The target is a bacterial DsrE/DsrF-like family protein.

Target sequence: MKVAYVISSDNSRTILRDMIVPQMEAEGHGADVLGMFFVFDNTYLLLKDTDLGERLQKLHDKTGMIILACDQCVFEREIQDKIIPGASIGCFPVLYGCLENAELDQVITL

Starting nanobody (VHH), numbered sequentially along the chain: QVQLVESGGGLVQTGGSLRLSCAASGRTDDLYIMGWFRQAPGKEREFVSSIYVKAGRAFYANSVKGRFTISRDNAKNTVYLQMNSLKAEDTAVYYCAATTTNIVLYFSPEEYDYWGQGTQVTVSS

Predicted complex (target, then binder):
């Protein structure tokens, strides 16, 4: 099953840090994660030199998972120069464009 | 400072197969994504397929899904495009492209820094 995650709520950090990311690192998540789209304060999860940010970078390097941060959210928070290099900055049309060619089964909003 | 050289183009009948190669040389350690675009006469260059060089995750234009397969040989810094079940509408010049930075718009030619000279693929009935 091929999925994409929208990371939008306060609880998304805990789900990613404690469940999804460890499962992906252990190759036991059970889904092929094509991408993650980070909005609002969840864009802080993509900061360089943080535990979760660096783990997401490694997963991107290993699997080719698309990591997209909402451009408006990143610019409002002034972190555009501080996010991991494996993340790209864009909005919903960019997300739709990159997933269009990926044979996506489900989008799951967290 | 990356050079890309395509090969493998030619004339083939409808339903036939071809395999394109793109060899990269120069500063290849930084390659992030490589891909294939094509351009038919009088049309704009369009996305065919791309691959993350390290991870091997591939993407395909809807028009080629199930018929074309992109693959990589990182030891040779070469990507391949296996084209099966070729149709007349696949006739075009095929260009290899590469970037040394992460891009999310892998389907957009403007995002790619390096381009080959192209190889002609002609599909006849």
């Amino acid at each position: 099953m091929k999925v994409a995650y929208v990371i939008s709520s306060d609880n998304s950090r805990t789900i990613l840090r404690d469940m999804i990311v460890p499962q992906m690192e252990a190759e036991g998540h059970g889904a092929d994660v094509l991408g993650m789209f980070f909005v609002f304060d969840n864009t802080y999860l993509l900061l360089k030199d943080t535990d979760l940010g660096e783990r997401l970078q490694k997963l991107h390097d290993k699997t080719g998972m698309i990591i997209l941060a909402c451009d408006q959210c990143v610019f409002e928070r002034e972190i555009q120069d501080k996010i991991i290099p494996g993340a790209s900055i864009g909005c919903f049309p960019v997300l739709y464009g990159c997933l269009e060619n990926a044979e996506l089964d489900q989008v799951i909003t967290l | 400072q990356v050079q890309l050289v395509e090969s493998g183009g030619g004339l083939v009948q409808t339903g036939g197969s071809l395999r394109l190669s793109c060899a990269a040389s120069g500063r290849t350690d930084d390659l992030y994504i490589m891909g294939w675009f094509r351009q038919a006469p009088g049309k704009e260059r369009e996305f065919v397929s791309s691959i993350y060089v390290k991870a091997g995750r591939a993407f395909y234009a809807n028009s080629v899904k199930g018929r074309f397969t992109i693959s990589r040989d990182n030891a040779k810094n070469t990507v391949y495009l296996q084209m099966n079940s070729l149709k007349a509408e696949d006739t075009a010049v095929y260009y290899c492209a590469a970037t040394t930075t992460n891009i999310v718009l892998y389907f957009s030619p403007e995002e790619y820094d390096y381009w080959g000279q192209g190889t002609q693929v002609t599909v006849s009935s």

All structures and binding effects here are computed rather than measured, and may be mistaken.

Round 1 assesses Y32Q/V104T, which is predicted to bind less strongly than the working design, at this point the starting nanobody. Binder Tyr32, in CDR1, hydrogen-bonds to and rests against target His60, while Val104, in CDR3, lies on target Ser88, Val94 and Cys98. Glutamine gives up the ring and threonine brings a hydroxyl to a largely nonpolar patch. Either could matter, but the variant has no reliable pose to inspect.

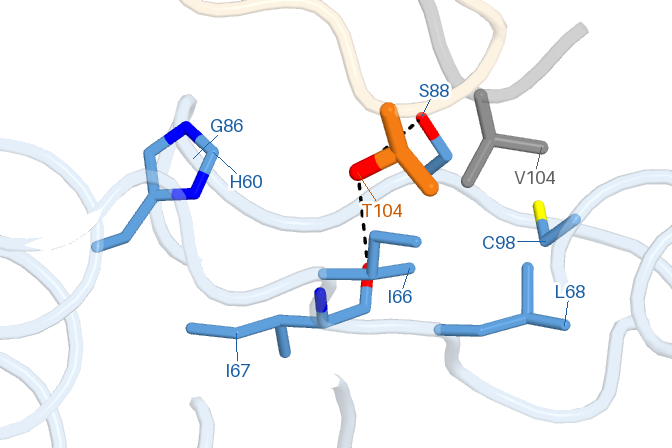
V104T near target Ser88 and Cys98, with the old side chain gray, the new one orange and target residues blue. Here and below, any dashes link polar atoms that lie close in one sampled model; the description keeps to bonds found in a majority of the models.

In round 2, Y32L/R57W is expected to bind far worse than the working design. Binder Arg57, in CDR2, forms a salt bridge with target Asp32 and hydrogen-bonds to the backbone of Val33, Thr63 and Gly64. Tryptophan lacks that charge, and leucine cannot hydrogen-bond to His60 as Tyr32 does. No dependable pose emerges, and the two effects cannot be separated.

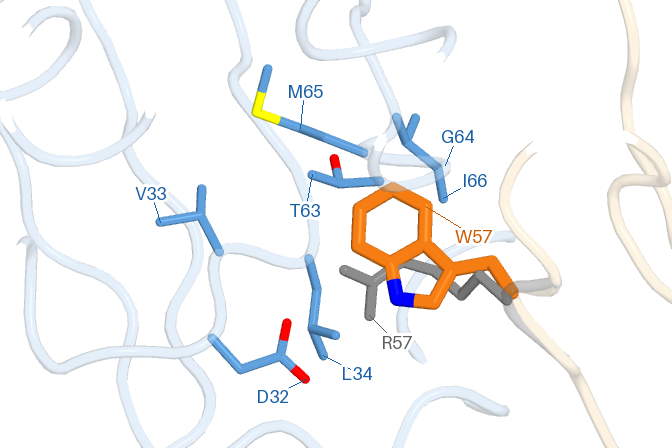
R57W laid onto the earlier design's pose, with target Asp32, Val33, Thr63 and Gly64.

For round 3's variant, Y32G/F107V, predicted target affinity is lower than the working design's. Glycine removes the side chain that meets target His60, and valine shortens CDR3's Phe107, which covers target Gly97 and Cys98. The loss of aromatic surface is a plausible cause, although the variant's placement is uncertain.

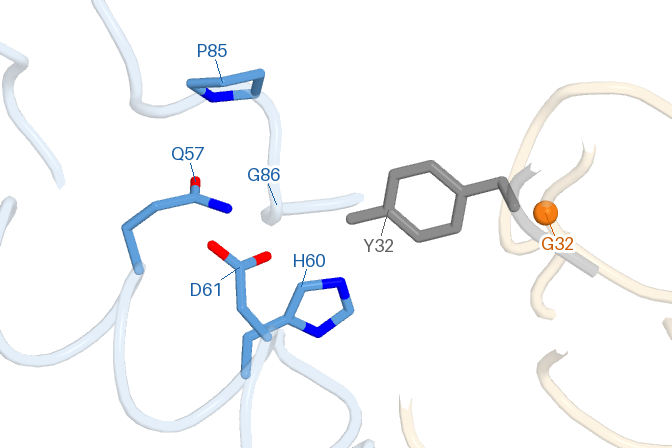
Y32G beside target Gln57, His60 and Asp61.

Round 4 tests N102Y/V104S, and the modelled binding is weaker than that of the working design. Binder Asn102, in CDR3, hydrogen-bonds to target Ser88 and the Gly86 backbone. Tyrosine may be too long to reproduce these bonds, and serine offers less nonpolar surface than Val104. Without a trustworthy pose, both explanations remain tentative.

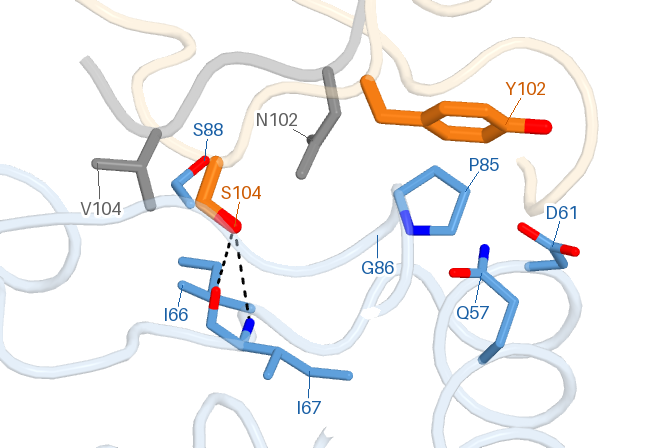
N102Y/V104S near target Ile66, Gly86 and Ser88.

Relative to the working design, round 5's Y32A/F59I is predicted to bind much worse. Binder Phe59, in CDR2, lies against target Ile66 and Ala102. Isoleucine keeps the hydrophobicity without the flat ring, while alanine strips away the tyrosine that engages His60. The complex is again poorly defined, and neither change can be singled out.

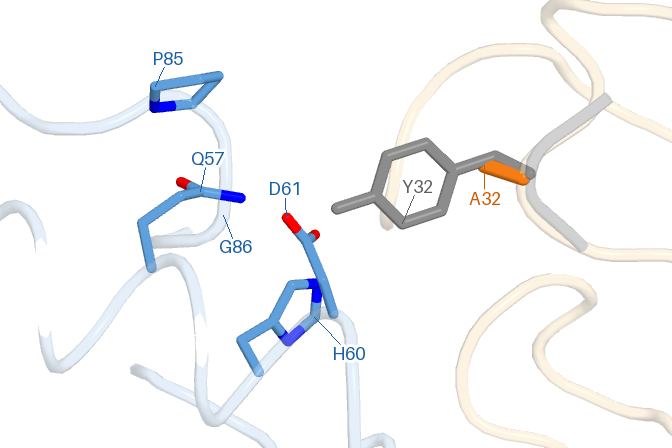
Y32A placed on the earlier design's pose, near target His60 and Asp61.

With A55S, in round 6, computed affinity is about the same as the working design's. Like alanine, serine at this CDR2 position touches target Thr63, and it adds a hydrogen bond to the Gly64 backbone. Binder Lys54 also gains a salt bridge with target Asp61. These additions bring no clear benefit, perhaps because the polar groups give up water to make them. The starting nanobody remains the working design.

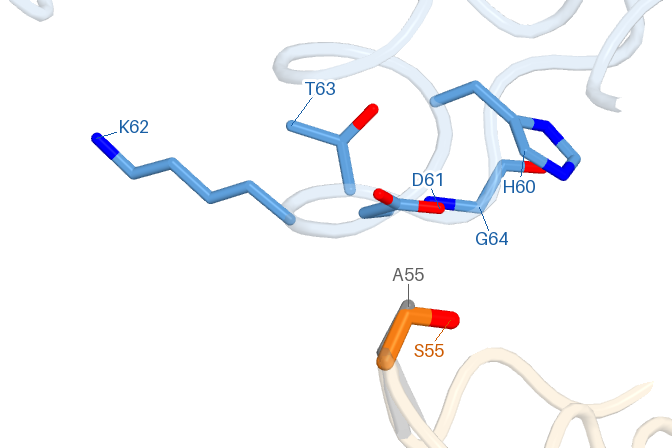
A55S alongside target Lys62, Thr63 and Gly64.

Round 7 assesses V104A/Y106H, which is predicted to bind more strongly than the working design and replaces it. Ala104 only grazes target Leu68, Ser88, Val94 and Cys98. Binder Tyr106 lay against target Cys98 and Asn101 and hydrogen-bonded to the Cys98 backbone, whereas His106 holds no lasting contact. The Lys54 salt bridge to target Asp61 appears here too. The thinner CDR3 contacts do not explain the gain, though smaller side chains might let the binder seat differently.

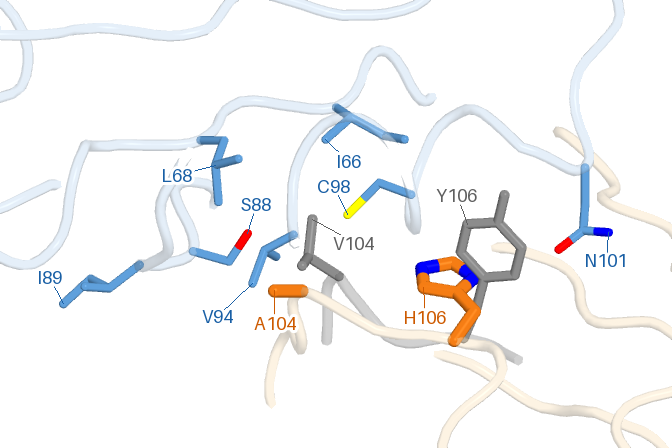
V104A/Y106H facing target Ser88, Val94, Cys98 and Asn101.

In round 8, H106W is expected to bind better than the working design, and it is carried forward. Where histidine had no steady partner, tryptophan lies across target Ile66, Cys98 and Asn101. Binder Phe59 also gains contact with target Ala102, and Phe107 with Cys98. The broad indole ring probably covers this partly nonpolar surface more fully than the small, polar imidazole.

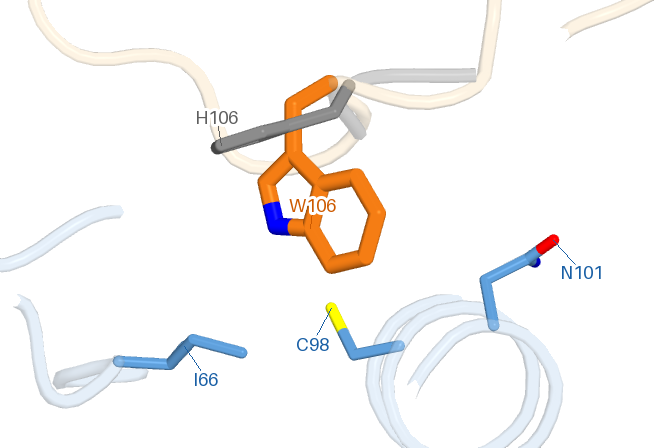
H106W with target Ile66, Cys98 and Asn101.

For N102P, in round 9, predicted affinity is far below the working design's. Binder Asn102 hydrogen-bonds to the backbone of target Gly86. Proline has no donor group and restricts the main chain, so it may both remove that bond and distort CDR3. The variant yields no credible pose to distinguish these possibilities.

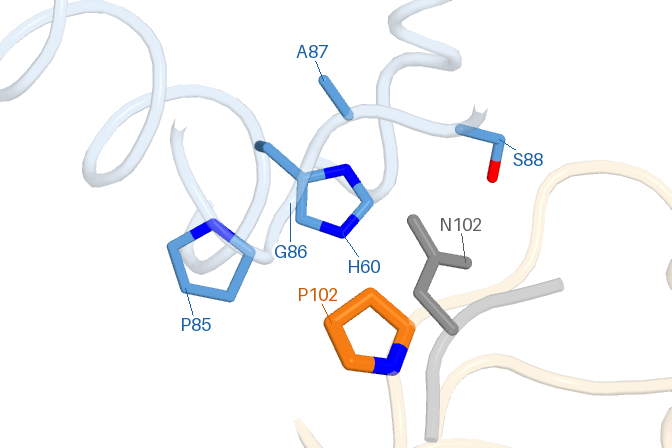
N102P near target Gly86, Ala87 and Ser88.

Round 10 tests A55S/A104V, and the modelled binding is much weaker than that of the working design. Ser55 again bonds to the target Gly64 backbone, and valine makes firmer contact than alanine, against target Ile66, Ser88, Val94 and Cys98. Binder Lys65 gains a salt bridge to target Glu103, and Asn102 a bond to Ser88. However, binder Phe59 leaves target Ile66 and Ala102, and framework Phe47 leaves Asn101. Since A55S alone was neutral in an earlier background, valine is the likelier cause, possibly crowding the interface now that Trp106 is present.

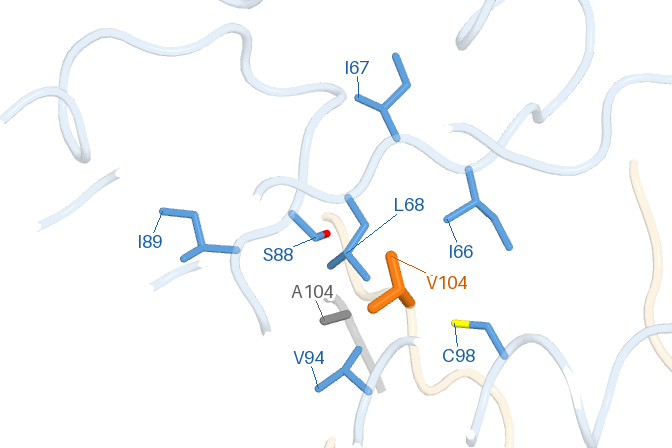
A104V among target Ile66, Ser88, Val94 and Cys98.

Relative to the working design, round 11's A55S/N102P is predicted to bind far worse. Binder Ala55 touches target Thr63 and Asn102 bonds to the Gly86 backbone, but the variant cannot be placed with confidence. Proline alone gave a similar result in round 9, so it probably accounts for this one, and serine does not compensate.

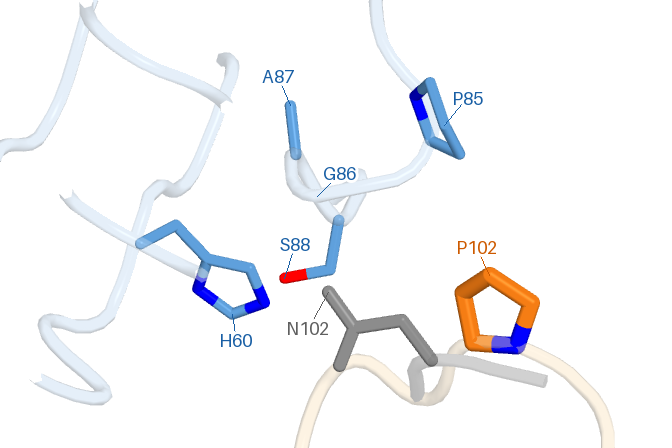
N102P overlaid on the earlier design's pose, near target Gly86 and Ser88.

With F107G, in round 12, computed affinity is lower than the working design's. Binder Phe107 covers target Gly97, Cys98 and Asn101, while glycine keeps no stable contact. Binder Lys65 gains a bond to the target Asn101 backbone, but Phe47 and Phe59 lose packing and Arg57 loses its bond to target Gly64. The ring likely suits the exposed helix surface at Gly97 and helps steady the rest of the interface.

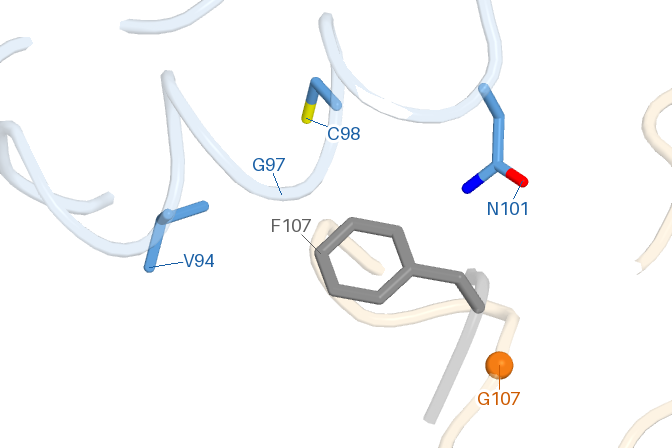
F107G opposite target Gly97, Cys98 and Asn101.

Round 13 assesses Y52H/A55S, which is predicted to bind more strongly and becomes the working design. In CDR2, Tyr52 rested on target His60 and Gly64; histidine keeps both, reaches Asp61 and hydrogen-bonds to His60. Ser55 touches target Lys62 as well as Thr63 and bonds to the Gly64 backbone, as Arg57 loses its bond there. Binder Asn102 regains its bond to target Ser88, while Phe47 leaves Asn101 and Phe59 leaves Ile66. The compact histidine may fit this polar helix end better than tyrosine, but it is not tested without the serine.

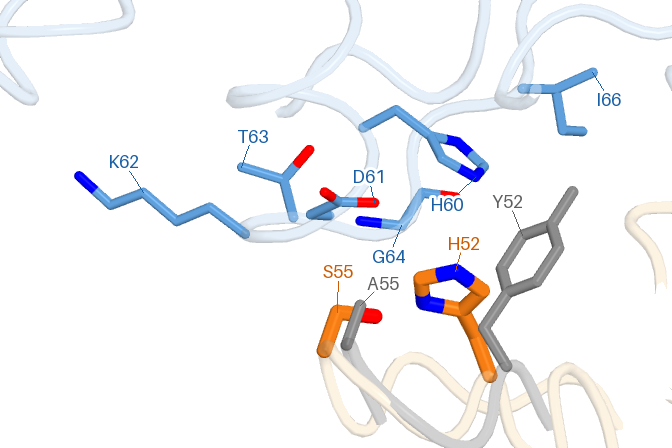
Y52H/A55S with target His60, Asp61, Lys62, Thr63 and Gly64.

In round 14, F59M is expected to bind much worse than the working design. Binder Phe59 now touches only target Ala102, and this modest contact does not explain so large a drop. The methionine variant has no reliable pose. A rigid ring may support the surrounding interface in a way that a flexible chain cannot.

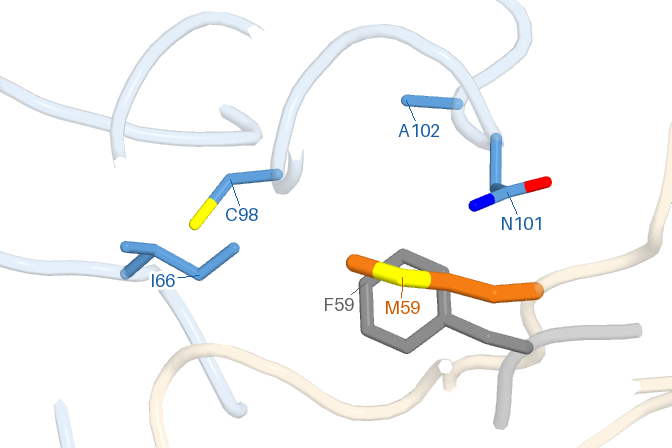
F59M near target Ile66, Asn101 and Ala102.

For K54N, in round 15, predicted affinity is lower than the working design's. Binder Lys54, in CDR2, lies against target Asp61 and forms a salt bridge with it, whereas the shorter, neutral asparagine hardly reaches it. Binder His52 also loses its hydrogen bond and packing with target His60. The charge pair probably helps hold this loop against the helix.

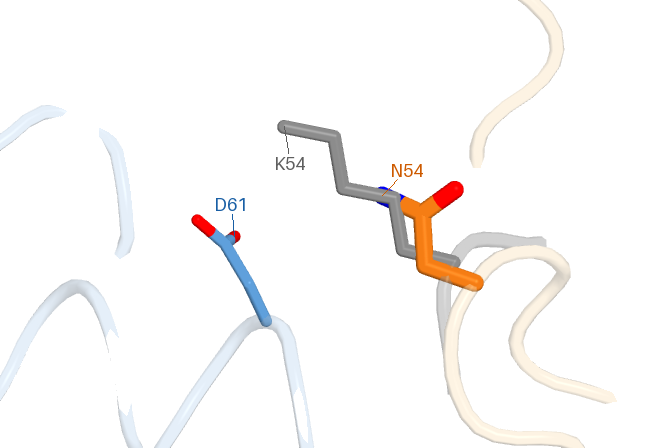
K54N beside target Asp61.

Round 16 tests Y32D/F59L, and the modelled binding is far weaker than that of the working design. Binder Asp32 finds no steady partner where tyrosine engaged target His60, and Leu59 meets target Asn101 instead of Ala102. Binder Asn102 picks up target His60 and Gly86, and Leu105 reaches Gly97, but His52 loses its bond to His60 and Trp106 leaves Ile66 and Cys98. The interface appears to shift when both rings are removed, with neither change isolated as the cause.

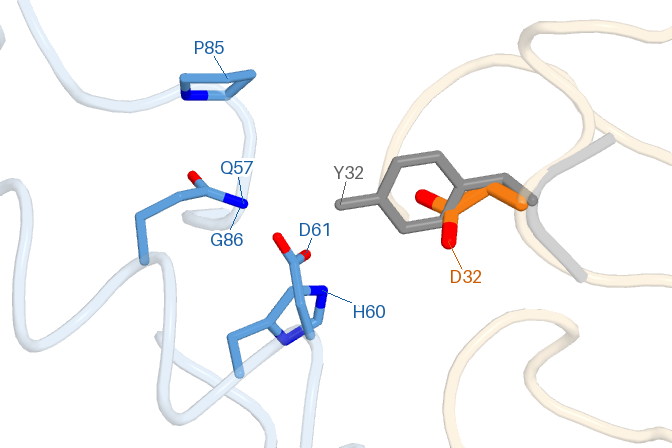
Y32D near target Gln57, His60 and Asp61.

The best design overall is that of round 13, which differs from the start by Y52H/A55S/V104A/Y106W. It is predicted to bind far better than the starting nanobody, with moderate confidence in the modelled interface.

Final sequence: QVQLVESGGGLVQTGGSLRLSCAASGRTDDLYIMGWFRQAPGKEREFVSSIHVKSGRAFYANSVKGRFTISRDNAKNTVYLQMNSLKAEDTAVYYCAATTTNIALWFSPEEYDYWGQGTQVTVSS

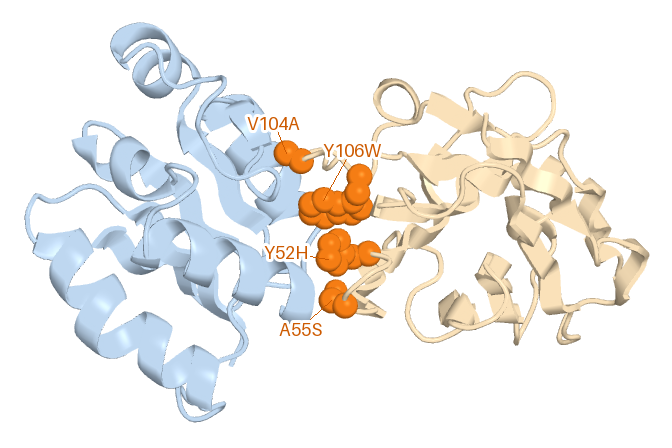
The whole final complex, with the target pale blue, the binder pale orange and side chains that differ from the start as orange spheres.

The predictions favor polar and charged binder residues along target His60 to Gly64: His52 bonding to His60, Lys54 pairing with Asp61, and a small Ser55 reaching the Gly64 backbone, although the serine shows no benefit alone. They also favor keeping Tyr32 against target His60 and Arg57 paired with target Asp32, though these are only ever replaced alongside other changes.

Around target Ile66 and Val94 to Ala102, the predictions favor broad aromatic side chains at binder Phe59, Trp106 and Phe107. Leu105, which is never varied, covers target Val94. Binder position 102 suits a short hydrogen-bonding amide facing target Gly86 and Ser88, and position 104 appears to suit alanine, whose backbone bonds to Ser88 in the final model.

The changes to avoid, on these predictions, are proline at binder position 102, nonaromatic residues at 59 and 107, loss of the positive charge at 54, and probably added bulk at 104 alongside Trp106. Extra contacts at a changed residue do not guarantee better predicted binding, particularly when contacts elsewhere are lost.